# Antibody Fv variants against a putative bacterial peroxiredoxin

Target, a putative peroxiredoxin from bacteria: MAKFLFVLSRGLEDPTRATRCMQLAHIARQEGHEVSIFLVDDGVVFAKKGMAENVVAPTGDEMNTYMDFLVQGKVPFYV

Starting Fv, with heavy chain (HC) and light chain (LC) each numbered sequentially: VH: EVQLVQSGAEVKKPGESLKISCKGSGYTFTKSNIHWVRQAPGQRLEWMGSINAGNGYPAYNQKFKDRFVFSLDTSVSTAYLQISSLKAEDTAVYYCARLGSPRRHYWGQGTTVTVSS VL: DIQMTQSPSSVSASVGDRVTITCSASQGIYGLLNWYQQKPGKAPKLLIYHANYLKSGVPSRFSGSGSGTDFTLTISSLQPEDFATYYCQYYYAGAKTFGGGTKLEIK

Co-folded model of the target and the binder:
Amino acid sequence: MAKFLFVLSRGLEDPTRATRCMQLAHIARQEGHEVSIFLVDDGVVFAKKGMAENVVAPTGDEMNTYMDFLVQGKVPFYV
Amino acid sequence: EVQLVQSGAEVKKPGESLKISCKGSGYTFTKSNIHWVRQAPGQRLEWMGSINAGNGYPAYNQKFKDRFVFSLDTSVSTAYLQISSLKAEDTAVYYCARLGSPRRHYWGQGTTVTVSS
Amino acid sequence: DIQMTQSPSSVSASVGDRVTITCSASQGIYGLLNWYQQKPGKAPKLLIYHANYLKSGVPSRFSGSGSGTDFTLTISSLQPEDFATYYCQYYYAGAKTFGGGTKLEIK
Repeated sequence: MAKFLFVLSRGLEDPTRATRCMQLAHIARQEGHEVSIFLVDDGVVFAKKGMAENVVAPTGDEMNTYMDFLVQGKVPFYV
Repeated sequence: EVQLVQSGAEVKKPGESLKISCKGSGYTFTKSNIHWVRQAPGQRLEWMGSINAGNGYPAYNQKFKDRFVFSLDTSVSTAYLQISSLKAEDTAVYYCARLGSPRRHYWGQGTTVTVSS
Repeated sequence: DIQMTQSPSSVSASVGDRVTITCSASQGIYGLLNWYQQKPGKAPKLLIYHANYLKSGVPSRFSGSGSGTDFTLTISSLQPEDFATYYCQYYYAGAKTFGGGTKLEIK
């Protein structure tokens, strides 16, 4: 078991990085690691309710797929 | 009060085209991802792809990259599925859906398409 | 591509019975699995998300379990309104694949 802090510094302008951050955090948590999220710079936009709602990577992968799982699991989000 | 309302049933002949509409209401349409799902009679649900209602960018399941086109008219909060060169195997119920978070999980009523000679 | 194998394809049961439906993925899907109920002529209804979380308004007799590649939907005591077709669906890395479905019929 390791402890991971995932730092997101990109906001609505970078749907790929925002989605990948949440995906990797989700995967690490599912593999039994302790996970927390740190929203910095443009990433602080995601602290506002609903801001991730329409974030879709070019591949069709959706940020909310992973973020909702992390939120439901009560993963800490720091700003 | 969120609703996705689809256009009515279609009966078509092979080789024709059709365009199914899906009108969203009760929410901000441009803040959603609209998914299209097909179900042929007696068959499983098949995800066809999605379109980002905020920017119009589609993502297609590779199986549906030909003859199927997703589009939008955001001025009337409507997504469209266009099917060209219809074949008998296109006979199915076609659903539009919001498949985001569990609280934003909504399906249209379905549009029955029958393609026969 | 991840393959989803759902079993059984059909099951015949009585009111009050406990029913178990399984869904297996060809590789790990990190709990990114939904369960749906579909009645004839109607759109699917979400029952379970994140493999084991009950959607609001769904009766507590429905439960989901599993991790990695193997997932289970359980109905602890069938009611008349539970006779329907059930689908699993995974949604990892942009893919949204449905299982083949399980038709639950009254005996």

All structures and binding effects here are predicted by a model, and none is an experimental finding.

## HC R98->P and LC G31->S

How does this pair compare with the starting design, the initial reference?

Prediction: The variant comes out far behind. HC R98 has no stable target contact, and LC G31 only grazes target Q30 and F69. The model cannot place the variant reliably. Proline may distort CDR-H3, or serine may crowd CDR-L1, but the effects cannot be separated.

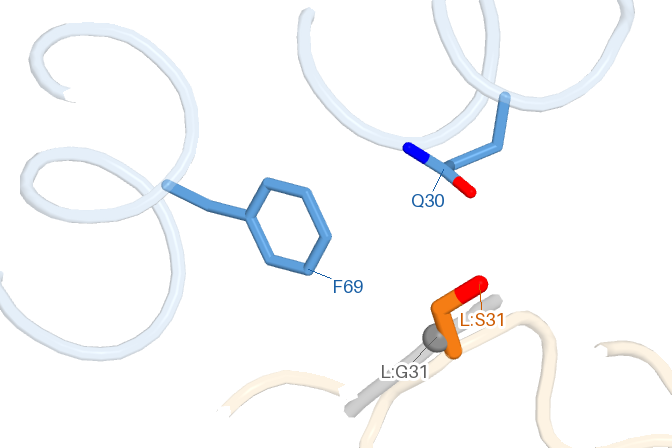
LC G31->S near target Q30 and F69, with the variant overlaid on the reference pose (old side chain gray, new orange, target blue). Dashes in these pictures mark polar contacts in a single prediction; the text goes by what most predictions agree on, which may be fewer bonds.

## LC Y49->V

What happens when valine replaces this framework tyrosine?

Prediction: The modelled interaction gets weaker. LC Y49 brushes target Q72, whereas valine makes no lasting contact, probably because it is too short. HC K31 gains packing against target N54, but the reference stays.

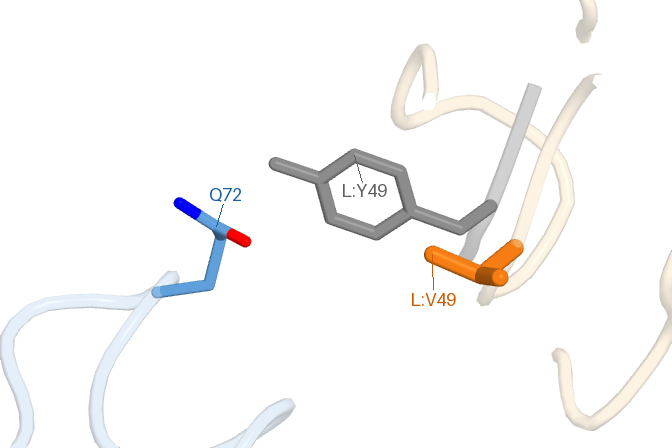
LC Y49->V near target Q72.

## LC Y30->F and LC Y91->D

How do phenylalanine in CDR-L1 and aspartate in CDR-L3 fare together?

Prediction: The variant is inferior by the score. LC F30 preserves the tyrosine's backbone hydrogen bond to target H26 and its packing on I27 and Q30. LC D91 largely gives up the packing on target T65, and LC Y92 leaves target Q23 and I27. The aspartate seems the likelier cause, though it is not tested alone.

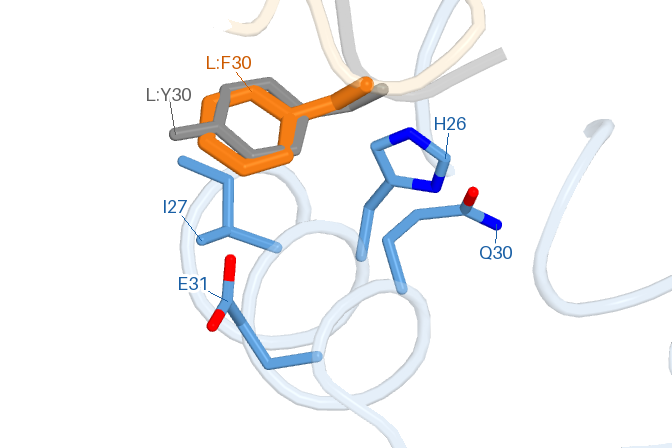
LC Y30->F beside target H26, I27, Q30 and E31.

## HC R104->L and LC A93->P

What do these replacements in CDR-H3 and CDR-L3 do?

Prediction: The variant is less likely to bind, by the model. HC L104 still packs against target E53 but cannot form arginine's salt bridge. LC P93 rests on target D61 and Y66, losing alanine's backbone hydrogen bond to Y66. HC H35 also loses its bond to target E62. The added packing apparently cannot repay these polar losses.

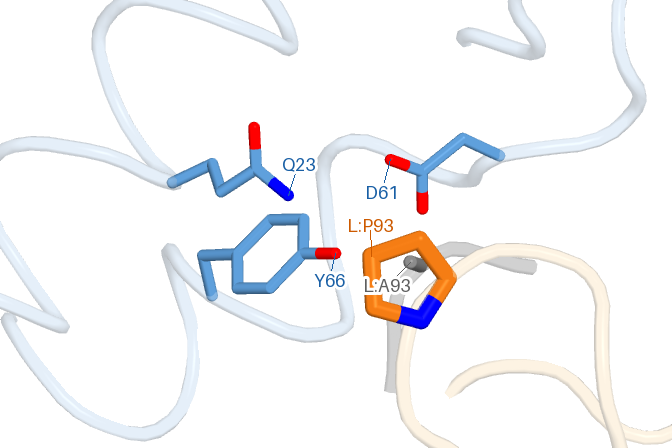
LC A93->P near target Q23, D61 and Y66.

## HC N52->H

How does histidine compare with asparagine at this CDR-H2 position?

Prediction: Histidine comes out behind. It trades a hydrogen bond with target N54 for one to the V56 backbone, and packs on V56 and P58. HC N33 and H35 both lose their bonds to target E62, while the salt bridge to target E53 passes from HC R104 to R103. The larger ring may disrupt this polar network.

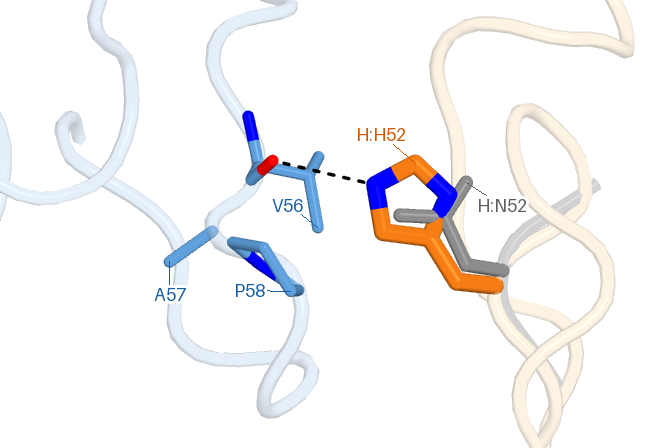
HC N52->H near target V56, A57 and P58, with the old binder overlaid on the new pose.

## HC R98->N and LC H50->D

What follows from asparagine in CDR-H3 and aspartate in CDR-L2?

Prediction: The modelled interaction gets much weaker. Neither residue at HC 98 holds a target contact. LC H50 packs on target D68 and F69, but aspartate keeps only F69, perhaps repelled by D68. The binder shifts, and LC G94 loses its backbone bond to target D61. Both variants lacking HC R98 do badly, so it may matter too.

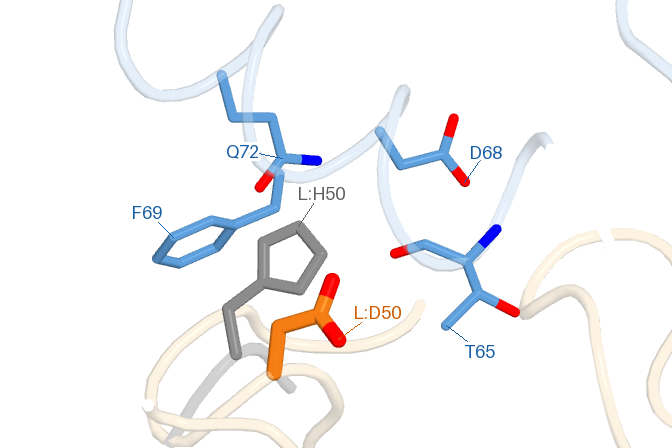
LC H50->D near target T65, D68, F69 and Q72.

## LC H50->Y

What does tyrosine do at the same CDR-L2 position?

Prediction: This variant comes out ahead and becomes the reference. LC Y50 keeps the packing on target F69 and adds hydrogen bonds to the backbone of T65 and F69. HC G100 also gains a backbone bond to target T65. An uncharged ring with a far-reaching hydroxyl appears to suit this helix.

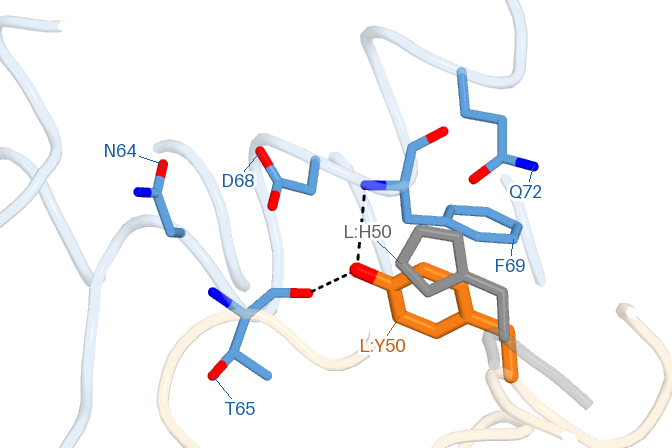
LC H50->Y beside target N64, T65, D68, F69 and Q72.

## LC Y30->L

What is the effect of an aliphatic side chain here in CDR-L1?

Prediction: The variant is far inferior by the score. Leucine keeps the backbone bond to target H26 and the packing on I27, but exchanges packing on Q30 for a backbone bond. LC Y92 also comes away from target Q23 and I27. A broad aromatic face probably covers this helix better.

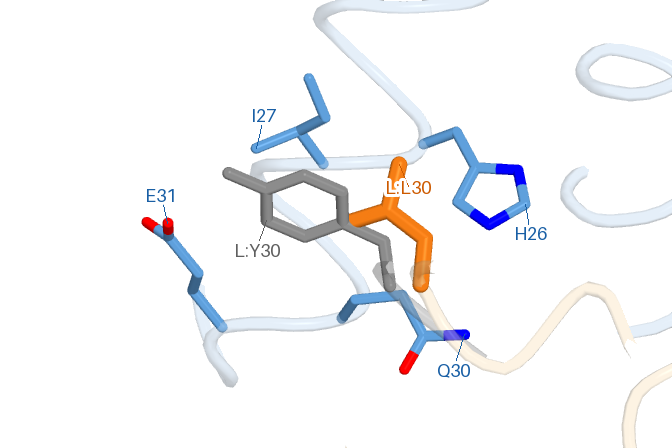
LC Y30->L beside target H26, I27, Q30 and E31.

## HC S32->G and HC N33->E

How does the binder respond to neighboring replacements in CDR-H1?

Prediction: It is much less likely to bind, by the model. In the reference, HC S32 skims target N54, while HC N33 packs on target V56 and E62 and hydrogen-bonds to E62. The variant has no dependable pose. Glutamate facing glutamate could repel, and glycine could loosen the loop.

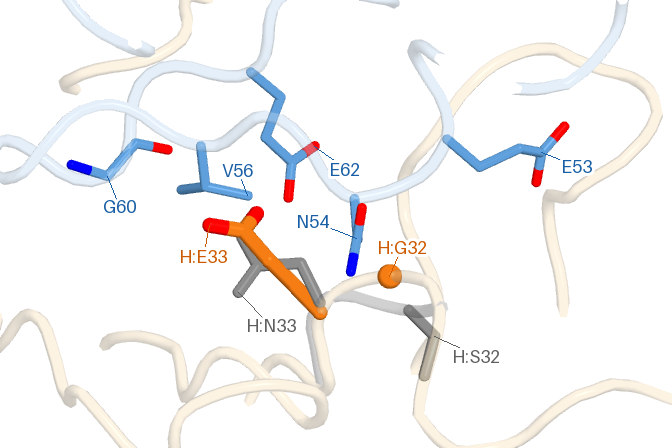
HC N33->E and HC S32->G near target E53, N54, V56, G60 and E62, with the variant overlaid on the reference pose.

## HC P102->A

What changes when alanine replaces this CDR-H3 proline?

Prediction: The variant is about level with the reference and is not kept. Neither residue has a stable target contact. HC S101 gains packing on target D68 and LC Y53 on target F69, while HC G100 loses its bond to target T65. These changes may roughly cancel.

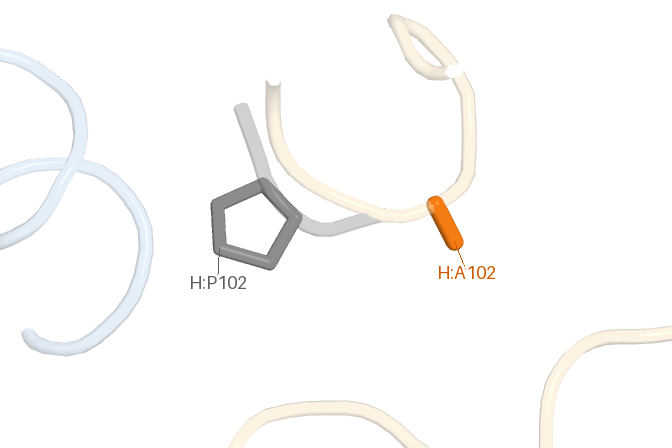
HC P102->A, with the old binder overlaid on the new pose and no target residue close enough to draw.

## LC Y53->F and LC G94->F

How do phenylalanines in CDR-L2 and CDR-L3 perform?

Prediction: The pair comes out behind. LC F53 packs on target Q72 as tyrosine does, although LC Y49 loses a hydrogen bond to Q72. LC F94 packs on target G60 but gives up glycine's backbone bond to target D61. Glycine may allow a closer approach to this loop, but either replacement could be responsible.

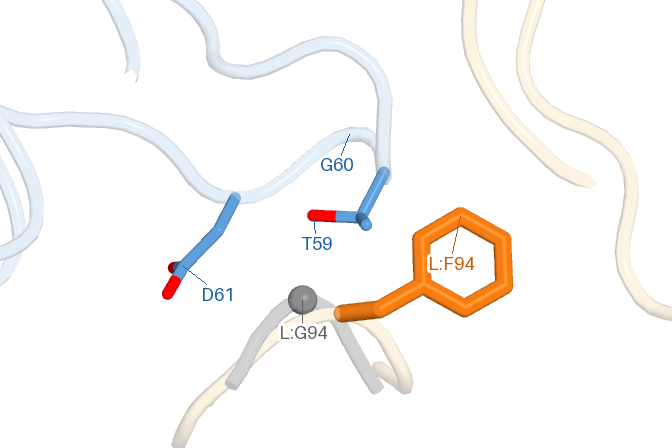
LC G94->F near target T59, G60 and D61.

## HC A59->Y and HC P102->S

What about tyrosine in CDR-H2 combined with serine in CDR-H3?

Prediction: The modelled interaction gets stronger, and both replacements enter the reference. HC A59 hardly reaches target P58, T59 and G60, whereas tyrosine packs on V56, P58 and G60. HC N52 gains a bond to the target N54 backbone. HC S102, like proline, holds no target contact. The ring's coverage of the loop plausibly explains the gain, though it is not isolated.

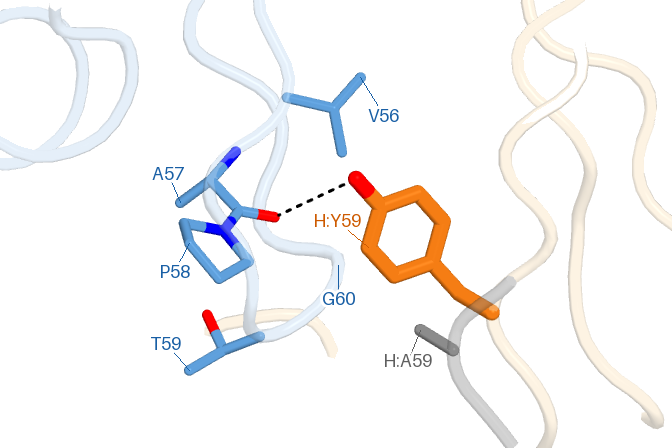
HC A59->Y beside target V56, A57, P58, T59 and G60.

## HC R103->K and LC Y91->T

What results from lysine in CDR-H3 and threonine in CDR-L3?

Prediction: The variant is superior by the score and becomes the reference. HC K103 drops arginine's faint contact with target E53, and LC T91 only grazes target T65, where tyrosine packs. These local losses do not explain the gain. Elsewhere, HC R98 forms a salt bridge with target E53, LC L32 packs on target F69 and LC Y49 on target Q72, so the benefit may be indirect.

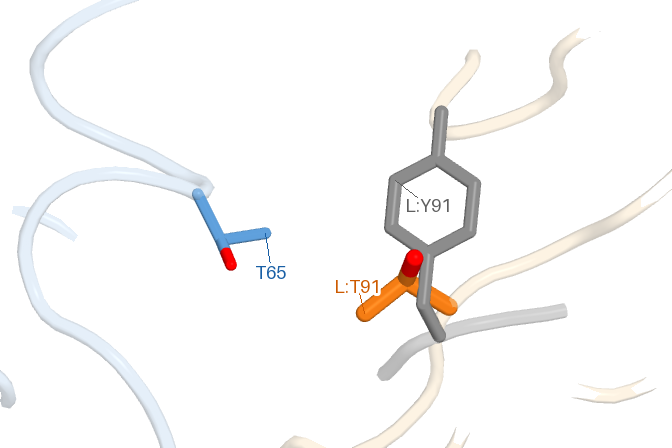
LC Y91->T near target T65.

## LC L32->Y

How does tyrosine fare in place of this CDR-L1 leucine?

Prediction: It comes out far behind. Leucine nestles against target T65, Y66 and F69. Tyrosine keeps only Y66 of these, instead packing on target H26 and I27 and hydrogen-bonding to H26. The binder shifts, and HC Y59 loses target V56 and P58. The ring is probably too large for leucine's niche.

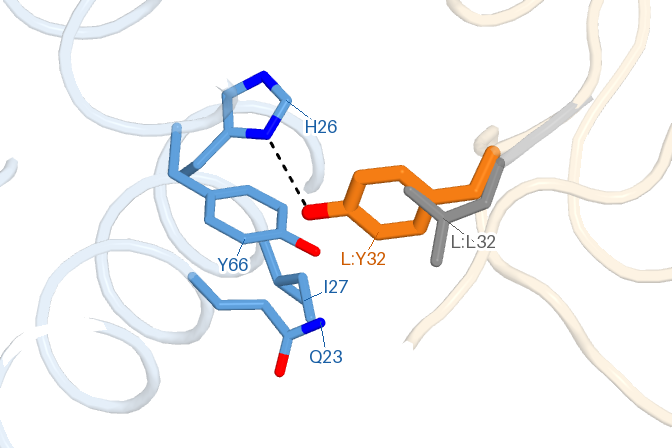
LC L32->Y near target Q23, H26, I27 and Y66, with the old binder overlaid on the new pose.

## LC Y49->N and LC Y53->D

What happens with small polar residues in the framework and CDR-L2?

Prediction: The variant is less likely to bind, by the model, and is not kept. Both tyrosines pack on target Q72, and LC Y49 also hydrogen-bonds to it. Asparagine loses contact and aspartate scarcely reaches, suggesting that both are too short. The salt bridge from HC R98 to target E53 also disappears.

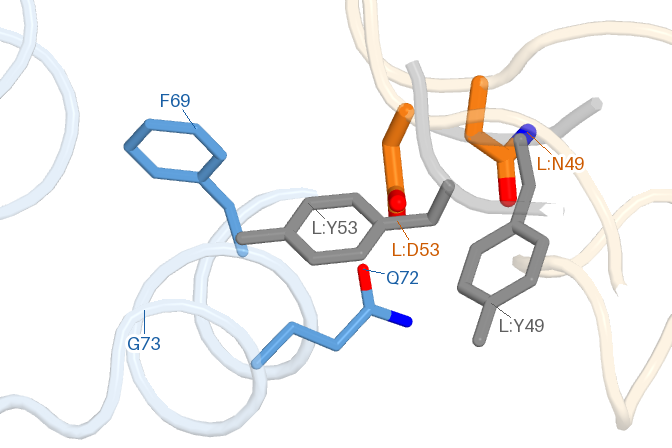
LC Y53->D and LC Y49->N near target F69, Q72 and G73.

## The final design

The best design carries HC A59->Y, P102->S and R103->K with LC H50->Y and Y91->T. It comes out far ahead of the start in the prediction, with a confidently modelled interface.

Final sequence: VH: EVQLVQSGAEVKKPGESLKISCKGSGYTFTKSNIHWVRQAPGQRLEWMGSINAGNGYPYYNQKFKDRFVFSLDTSVSTAYLQISSLKAEDTAVYYCARLGSSKRHYWGQGTTVTVSS VL: DIQMTQSPSSVSASVGDRVTITCSASQGIYGLLNWYQQKPGKAPKLLIYYANYLKSGVPSRFSGSGSGTDFTLTISSLQPEDFATYYCQYTYAGAKTFGGGTKLEIK

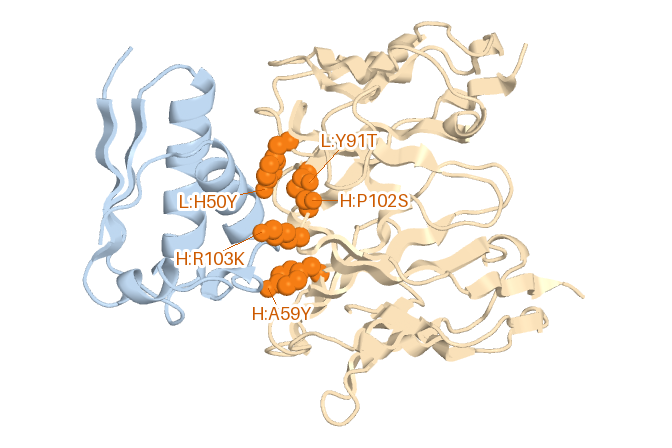
The final complex, with the target pale blue, the binder pale orange and side chains that differ from the start as orange spheres.

## What this target wants from a binder

The predictions favor aromatic side chains on the target's helices: LC Y30 against target I27 and Q30, LC Y50 along target T65 to F69, and LC Y49 and Y53 at target Q72. Compact, hydrophobic LC L32 fits against target T65, Y66 and F69. HC Y59 covers the target loop from V56 to G60.

For the target's polar residues, they favor complementary partners. HC R98 and R104 form salt bridges with target E53, and R104 also with D68. HC N33 and H35 hydrogen-bond to target E62, HC N52 and the T30 backbone to target N54, and the LC G94 backbone to target D61. HC 102 appears tolerant.

The predictions disfavor enlarging LC L32 or HC N52 and shortening LC Y30 or Y49. Paired replacements also argue, less conclusively, against placing acids near target E62 or D68 and against trading salt bridges or backbone hydrogen bonds for packing alone.